A lone methionine lay among the leucines and isoleucines of this binding site, on a helical surface bordered by lysines and arginines. The target was a four helix bundle protein from Salinimicrobium marinum.

Target sequence: MSDWSSTIKRRQVHNFQNLKIWQKAMDIAEQTYLTSSEFPKQEKYGLTDQIRRSAVSVPSHIAEGAVRNTDGEFRNFFGIASGSSKELLSQMILSHRLNMISKDKI

Starting minibinder, 79 residues: EPIDFEAFYEAGSALAYALGSRDSDDDEIEEAYDRFSDATEEPLFEAVSSGSPEALEFLEEELDNLLRLIRVIASADDD

Computed backbone of the complex, before any changes:
Amino acid sequence: MSDWSSTIKRRQVHNFQNLKIWQKAMDIAEQTYLTSSEFPKQEKYGLTDQIRRSAVSVPSHIAEGAVRNTDGEFRNFFGIASGSSKELLSQMILSHRLNMISKDKI
Amino acid sequence: EPIDFEAFYEAGSALAYALGSRDSDDDEIEEAYDRFSDATEEPLFEAVSSGSPEALEFLEEELDNLLRLIRVIASADDD
């Protein structure tokens, strides 16, 4: 199995760091931490905490799916990662609506 | 017929534009999000479930759109 999709489904444990989707998910998590660092301090245990958990969930489930031995587990963890990415998006839109990040004219 | 990646990409781009545009209000952003959500949930699930070679590319595009949207939200836009 040398198909790129088959490689990820084969759960290349020591290679998940080379997966483009994992690298993108880590970038997302990093950017989420940077963005939420600007949230009001009263959100430290509110939206800031929730959004960071969602953000970390994405790369974590991609990595876990990549190391699993069955297609069903692989599919399940990638599904969870996708769900977490949508949850994160919803939380980012909420932060935008609540003006939690300073939006200057600049 | 496989997933329509062009429609998926356009939906994500429309949402990114709505989030970054000074002309968009909250209702327009929510409408763009609804279209994005409608365009992405079933196609991604089906691609992953079938083990399609396209499933990984689709997830990569979803994550690219998410990163782009986060960056738009994090910065001011006065264009």
């Amino acid at each position: 199995m040398s198909d790129w999709s088959s490689t990820i489904k084969r759960r290349q444990v020591h290679n998940f760091q080379n997966l483009k989707i994992w690298q993108k998910a880590m970038d997302i998590a990093e950017q989420t931490y940077l963005t939420s660092s600007e949230f009001p301090k009263q959100e430290k245990y509110g939206l800031t905490d929730q959004i960071r958990r969602s953000a970390v969930s994405v790369p974590s489930h991609i990595a876990e799916g990549a190391v699993r031995n069955t297609d069903g587990e692989f599919r399940n963890f990638f599904g969870i990662a996708s769900g977490s990415s949508k949850e994160l998006l919803s939380q980012m839109i909420l932060s935008h609506r609540l003006n939690m990040i300073s939006k200057d004219k600049i | 017929e496989p997933i329509d990646f062009e429609a998926f990409y356009e939906a994500g781009s429309a949402l990114a534009y709505a989030l970054g545009s000074r002309d968009s209000d909250d209702d327009e952003i929510e409408e763009a999000y609804d279209r994005f959500s409608d365009a992405t949930e079933e196609p991604l699930f089906e691609a992953v479930s079938s083990g399609s070679p396209e499933a990984l590319e689709f997830l990569e595009e979803e994550l690219d759109n998410l990163l782009r949207l986060i960056r738009v939200i994090a910065s001011a836009d006065d264009d």

All structures and binding changes were computed, not measured in the lab. Each mutant was compared with its parent, the best design up to that point.

## Mutant 1: position 70

Glutamine in place of Ile70, in binder helix 3, was predicted to strongly disfavor binding. The isoleucine had rested against the target's Gln31 and Met92, and without it no reliable complex emerged. A polar amide probably suited this greasy patch poorly.

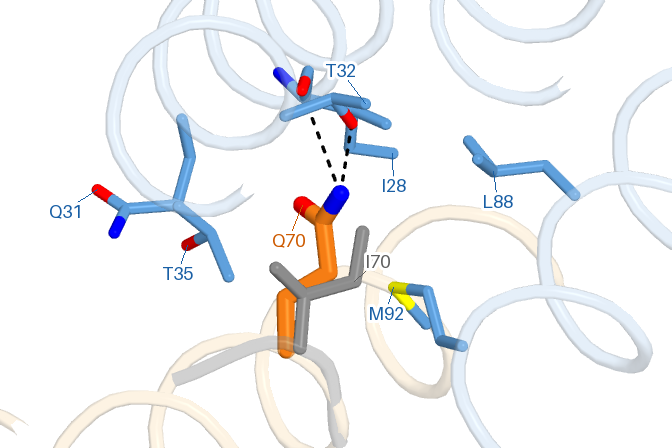
Glutamine (orange) in place of Ile70 (gray), with target residues including Gln31 and Met92 in blue. Dashes in these pictures mark polar contacts in a single prediction; a bond that most other predictions lack is treated as absent in the text.

## Mutant 2: positions 19, 53 and 62

In silico, threonine in place of Leu19, with histidines in place of Pro53 and Glu62, sharply lowered affinity. Leu19, in helix 1, had touched target His96, and Pro53 had no steady partner. Glu62 had hydrogen-bonded to target Ser82 and Ser85 and paired with Lys86. The mutant's placement was uncertain, and no single swap could be blamed.

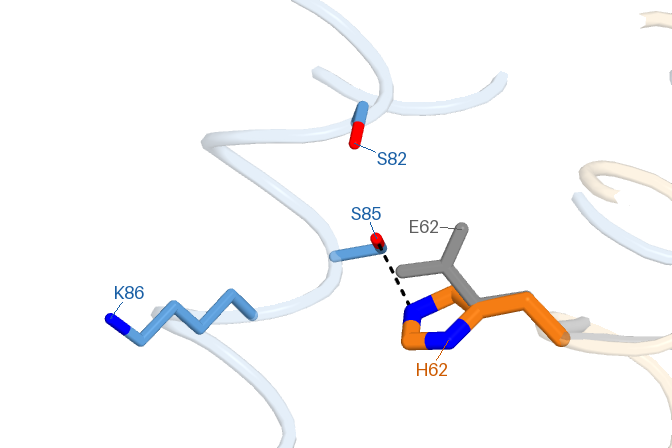
Histidine in place of Glu62, beside target Ser82, Ser85 and Lys86.

## Mutant 3: position 66

All told, the mutant with threonine in place of Leu66 was predicted to bind more strongly, and became the parent. The helix 3 leucine had touched target Ile28, Ser85, Leu88 and Leu89. Threonine kept Ile28 and hydrogen-bonded to Ser85, suggesting that a hydroxyl among nonpolar neighbors benefited from a polar partner. Binder Asp26 also gained contact with target Arg97.

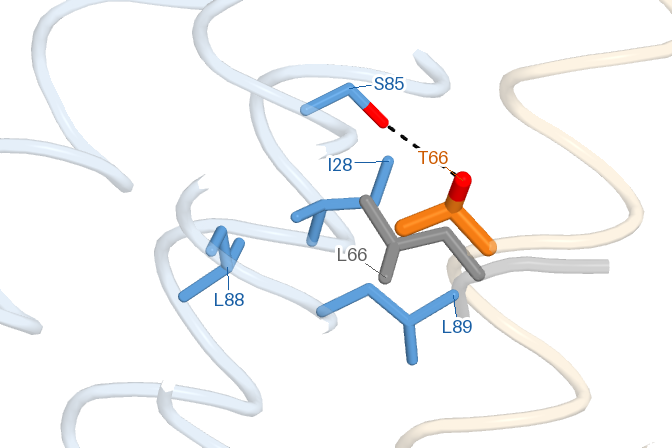
Threonine in place of Leu66, beside target Ile28 and Ser85.

## Mutant 4: position 48

Phenylalanine in place of Val48, in helix 2, had a neutral influence on predicted binding and was not kept. It preserved valine's packing and backbone hydrogen bond with target Arg75 and also reached Trp4 and Phe78. The extra aromatic contact brought no evident benefit.

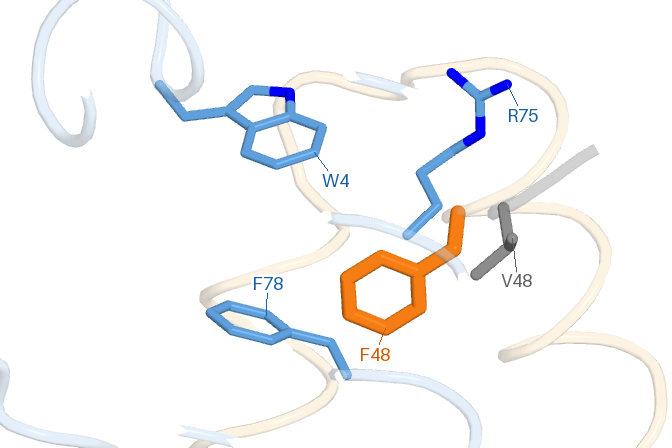
Phenylalanine in place of Val48, beside target Trp4, Arg75 and Phe78.

## Mutant 5: positions 29, 56 and 67

In silico, serine in place of Ile29, with phenylalanines in place of Leu56 and Leu67, greatly reduced affinity. Ile29 had only grazed the target, whereas Leu56 had met target Ile21, and Leu67 target Asp27 and Ile28. The rings may have crowded the interface, but there was no dependable complex to inspect.

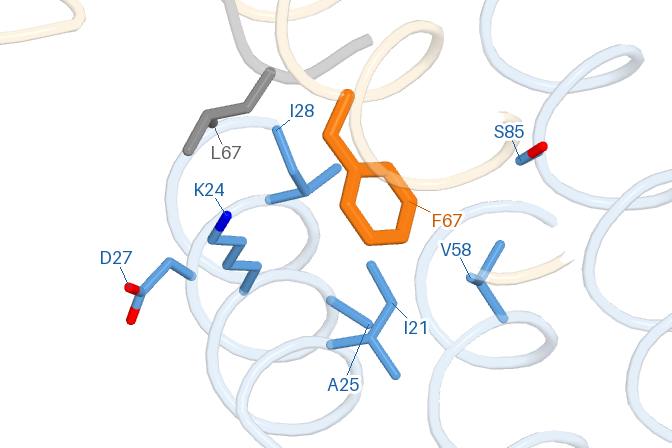
Phenylalanine in place of Leu67, near target Asp27 and Ile28.

## Mutant 6: position 19

The mutant with tyrosine in place of Leu19 was expected to bind more weakly. Leucine had skimmed target Ile93 and His96, and tyrosine leaned on both. Elsewhere, binder Leu56 gained target Trp4 while binder Leu63 lost target Val58, so the larger ring may have shifted the binder unfavorably.

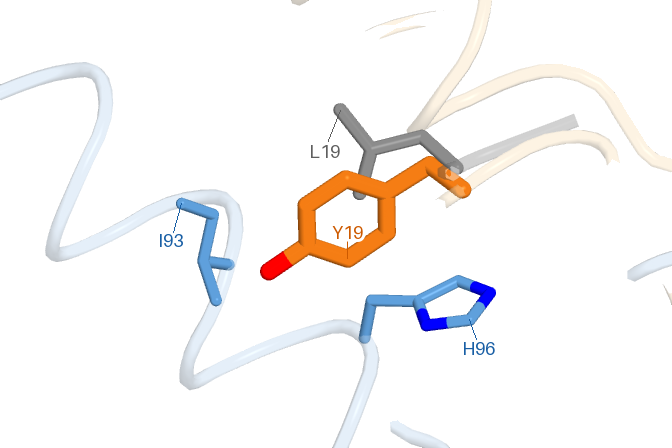
Tyrosine in place of Leu19, beside target Ile93 and His96.

## Mutant 7: position 70

Asparagine in place of Ile70 heavily disfavored modelled binding. Isoleucine had nestled against target Gln31, Leu88 and Met92, and the mutant found no convincing position. As with glutamine, the likely cost was an amide facing nonpolar side chains.

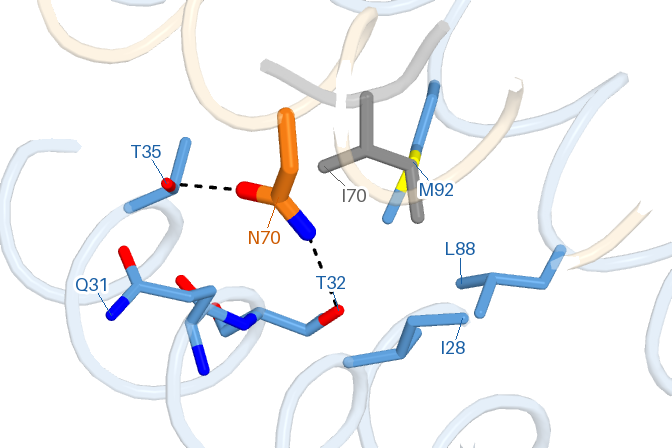
Asparagine in place of Ile70, near target Gln31, Leu88 and Met92.

## Mutant 8: position 40

In silico, isoleucine in place of Thr40, in helix 2, left affinity about the same, and the parent stayed. A hydrogen bond to target Lys86 gave way to a faint touch on Ser82, and binder Glu62 lost its salt bridge to that lysine. These links appeared dispensable.

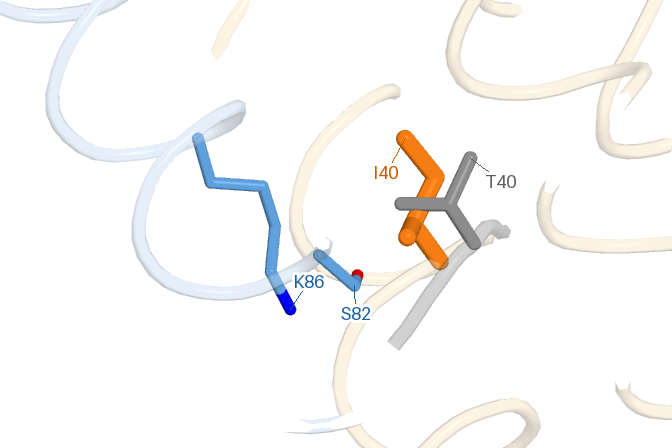
Isoleucine in place of Thr40, beside target Ser82 and Lys86.

## Mutant 9: position 74

Overall, the mutant with valine in place of Ala74 was predicted to bind no differently, and was set aside. Either residue, late in helix 3, met target Thr35. The added bulk found no new partner, and binder Arg71 lost contact with target Gln31.

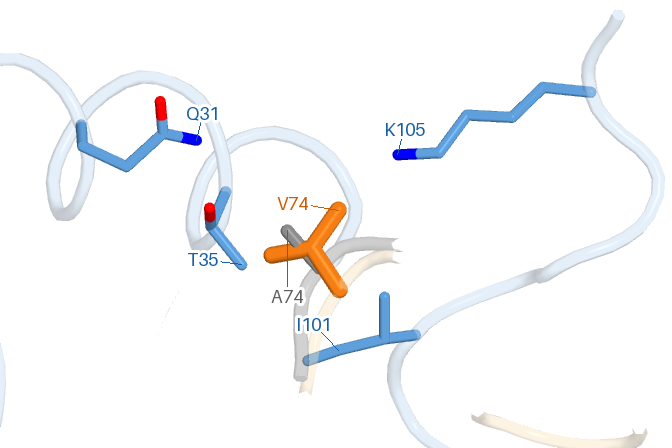
Valine in place of Ala74, near target Gln31 and Thr35.

## Mutant 10: positions 19, 67 and 73

Phenylalanine in place of Leu19, aspartate in place of Leu67 and valine in place of Ile73 together strongly disfavored predicted binding. No trustworthy complex formed. Leu67 had lain against target Asp27 and Ile28, where aspartate risked charge repulsion. Trimming Ile73, which had covered target Met92, Ile93 and His96, or enlarging the lightly engaged Leu19 could also have hurt.

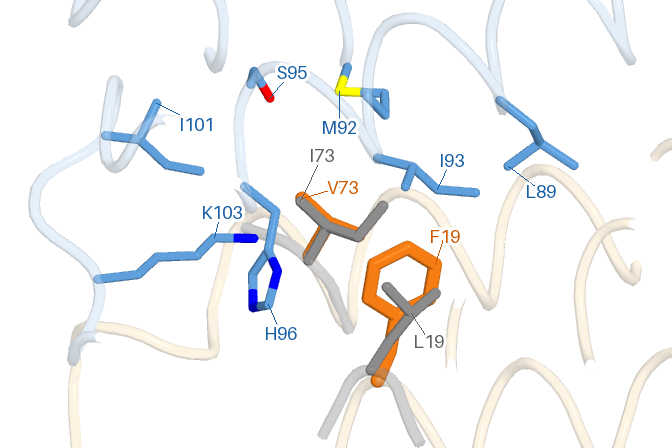
Valine in place of Ile73 and phenylalanine in place of Leu19, near target Met92, Ile93 and His96.

## Mutant 11: position 56

In silico, glutamate in place of Leu56, early in helix 3, raised affinity greatly and was carried forward. It kept leucine's contact with target Ile21 and added Phe78, which binder Ala55 now touched too. Binder Tyr33 gained target Ser90, although Val48 lost its backbone bond to target Arg75. Glutamate's carbon stem may have packed while its charge stayed solvated, but the contacts did not fully explain so large a gain.

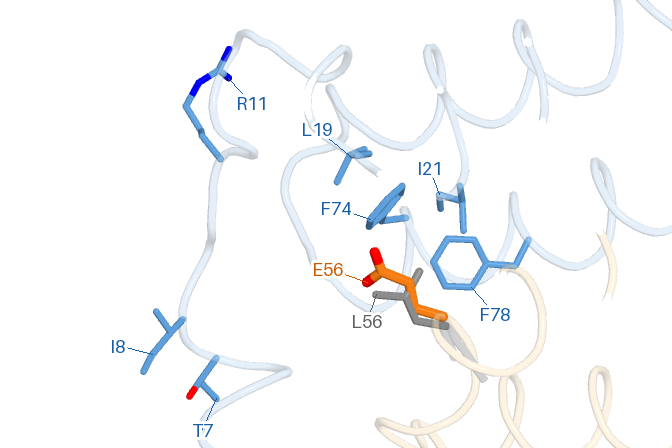
Glutamate in place of Leu56, beside target Ile21 and Phe78.

## Mutant 12: position 70

The mutant with phenylalanine in place of Ile70 was computed to bind far more weakly. The ring retained target Leu88 and Met92 but traded Gln31 for Ile28 and Thr32, while binder Ile73 lost target Ile93. With the amide swaps, this suggested that shape mattered here as well as greasiness.

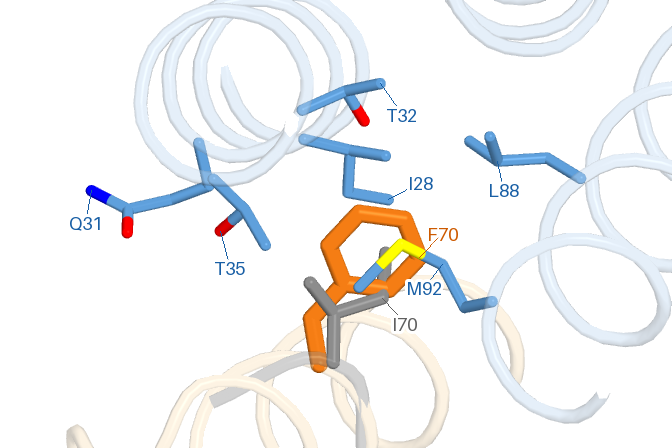
Phenylalanine in place of Ile70, among target Ile28, Thr32, Leu88 and Met92.

## Mutant 13: positions 52, 74 and 78

Arginine in place of Ser52, isoleucine in place of Ala74 and glutamine in place of Asp78 together favored predicted binding, giving a new parent. Where serine had brushed target Arg75, the long arginine hydrogen-bonded to the target backbone at Gly65 and Arg68 and lay against Phe74. At the other end of helix 3, Ile74 firmed up contact with target Gln31 and Thr35, and Gln78 newly reached target Ile106. The gain came despite binder Glu62 losing its salt bridge, and no swap could be credited alone.

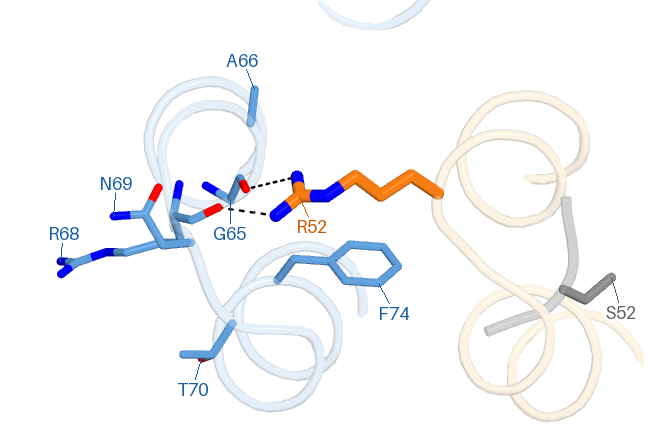
Arginine in place of Ser52, near target Gly65, Arg68 and Phe74, with the old binder laid onto the new pose.

## Mutant 14: position 56

In silico, leucine in place of Glu56 lowered affinity. Both residues touched target Ile21 and Phe78, but with leucine, binder Ala55 lost its hold on that phenylalanine. New contacts from binder Glu60 and Asp79 evidently did not compensate. Glutamate may therefore have helped seat its neighbor.

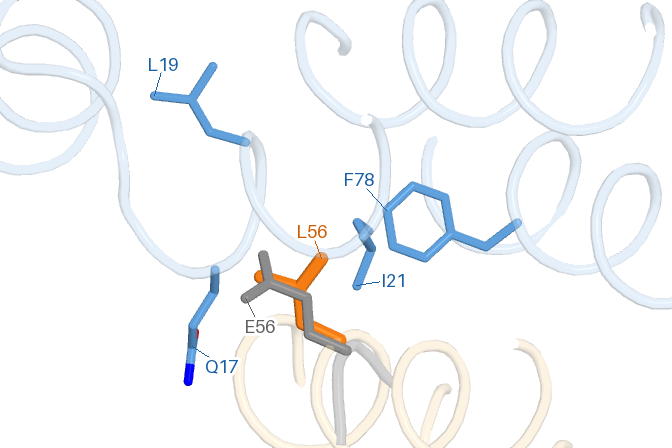
Leucine in place of Glu56, beside target Ile21 and Phe78.

## Mutant 15: position 62

All told, the mutant with serine in place of Glu62 was predicted to bind more weakly. From the middle of helix 3, glutamate had packed against and hydrogen-bonded to target Ser82, whereas serine scarcely reached Ser85. Binder Thr66 also lost its bond to target Ser85, suggesting that these polar contacts worked together.

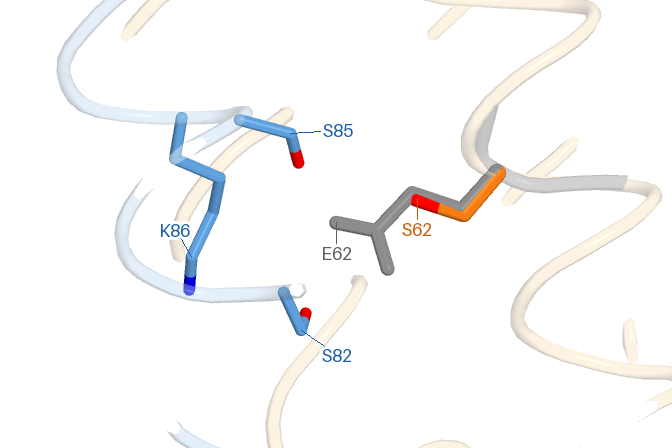
Serine in place of Glu62, near target Ser82, Ser85 and Lys86.

## Mutant 16: positions 52, 55 and 67

Phenylalanine in place of Arg52, aspartate in place of Ala55 and tyrosine in place of Leu67 severely disfavored computed binding. With no reliable complex, the causes remained conjecture. The swaps removed arginine's hydrogen-bond donors, put a charge where alanine had met target Phe74 and Phe78, and added bulk beside target Ile28.

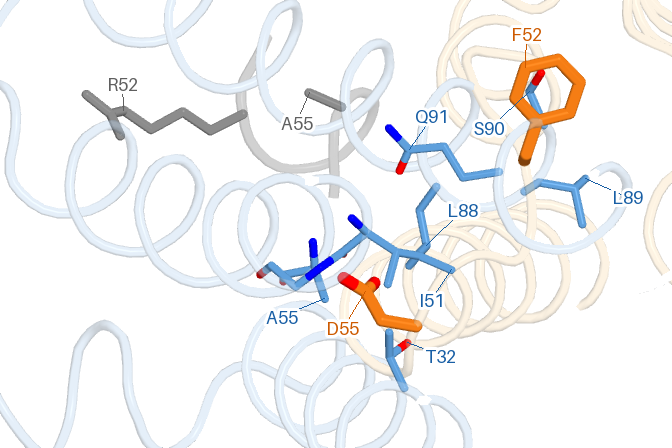
Phenylalanine in place of Arg52 and aspartate in place of Ala55, laid onto the parent's pose, with target residues including Thr32, Ile51 and Leu88.

## Mutant 17: position 37

In silico, alanine in place of Ser37, in helix 2, left affinity essentially unaltered and was not retained. A backbone hydrogen bond with target Lys86 faded to a marginal touch, so it probably contributed little.

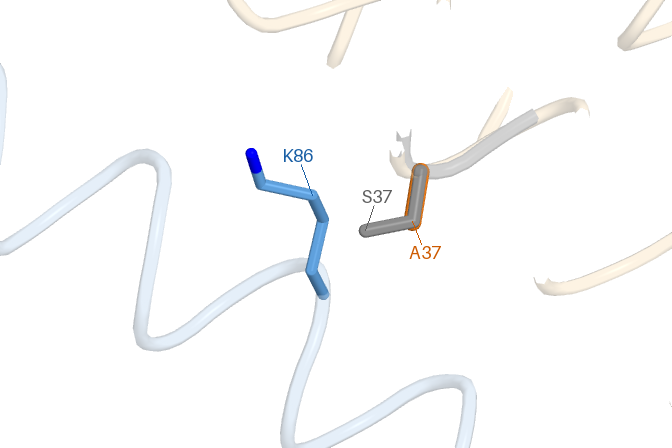
Alanine in place of Ser37, beside target Lys86.

## Mutant 18: position 48

The mutant with aspartate in place of Val48 was expected to bind far more weakly. Valine had packed against target Arg75 and shared a backbone hydrogen bond with it, but the mutant could not be placed reliably. Since phenylalanine had been tolerated, the position seemed to need nonpolar surface more than an opposite charge.

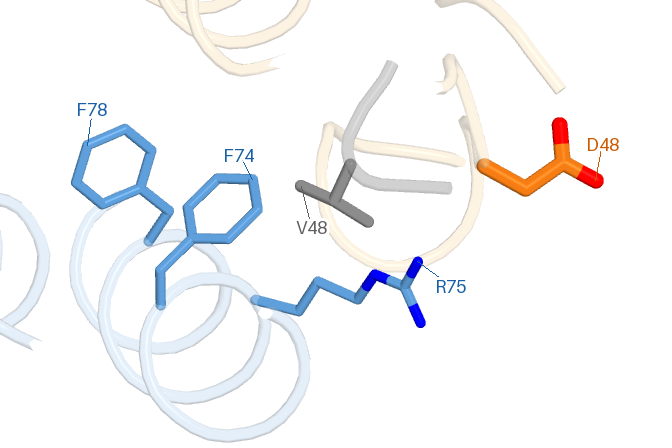
Aspartate in place of Val48, laid onto the parent's pose, near target Phe74, Arg75 and Phe78.

## Mutant 19: positions 48, 73 and 77

Aspartates in place of Val48 and Ile73, with methionine in place of Asp77, strongly disfavored predicted binding and left no credible complex. Ile73 had covered target Met92, Ile93 and His96, and Asp77 had hydrogen-bonded to that histidine. Aspartate at 48 had been very damaging alone, so the other swaps could not be judged.

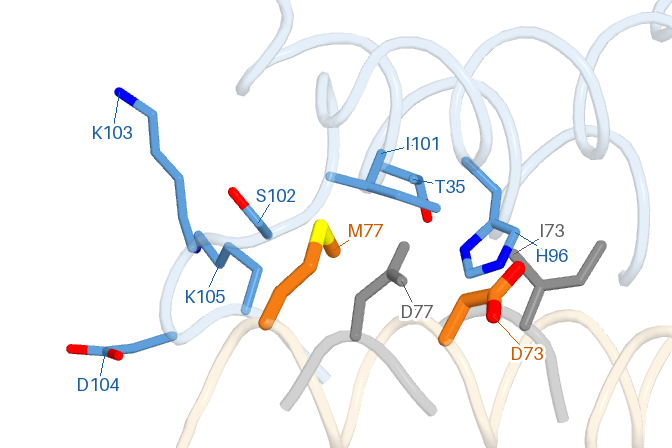
Methionine in place of Asp77 and aspartate in place of Ile73, laid onto the parent's pose, near target His96 and Ile101.

## What the target wanted

Mutant 13 was the best design, predicted to bind far better than the start. It carried Arg52, Glu56, Thr66, Ile74 and Gln78.

Final sequence: EPIDFEAFYEAGSALAYALGSRDSDDDEIEEAYDRFSDATEEPLFEAVSSGRPEAEEFLEEELDNTLRLIRVIISADQD

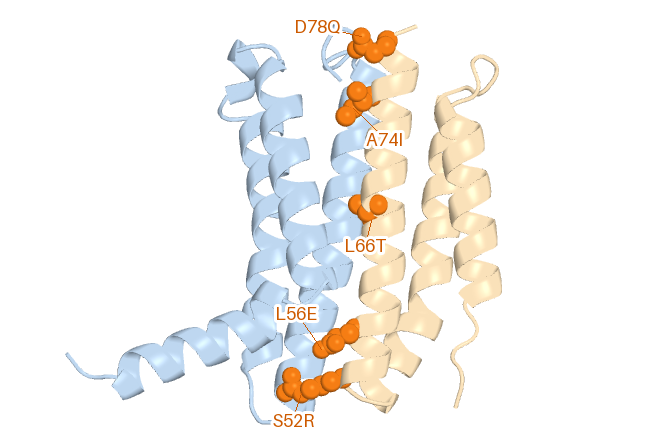
The final complex, with the target pale blue, the binder pale orange and changed side chains as orange spheres.

Binder helix 3 carried most of the interface. The predictions favored isoleucine at 70 against target Leu88 and Met92, glutamate at 62 and threonine at 66 for target Ser82 and Ser85, and glutamate at 56 beside target Ile21 and Phe78. Binder Arg52, Ile74 and Gln78 were favored as a group, and helix 2 preferred a nonpolar residue at 48. Binder Tyr33, Phe36, Leu59, Leu63 and Leu69 supplied further packing, with acidic residues pairing with target Lys20, Lys24 and Arg97, though none of these was tested.

The predictions argued against amides or phenylalanine at 70, aspartate at 48, serine at 62 and tyrosine at 19. They favored matching local shape and polarity over simply adding contact.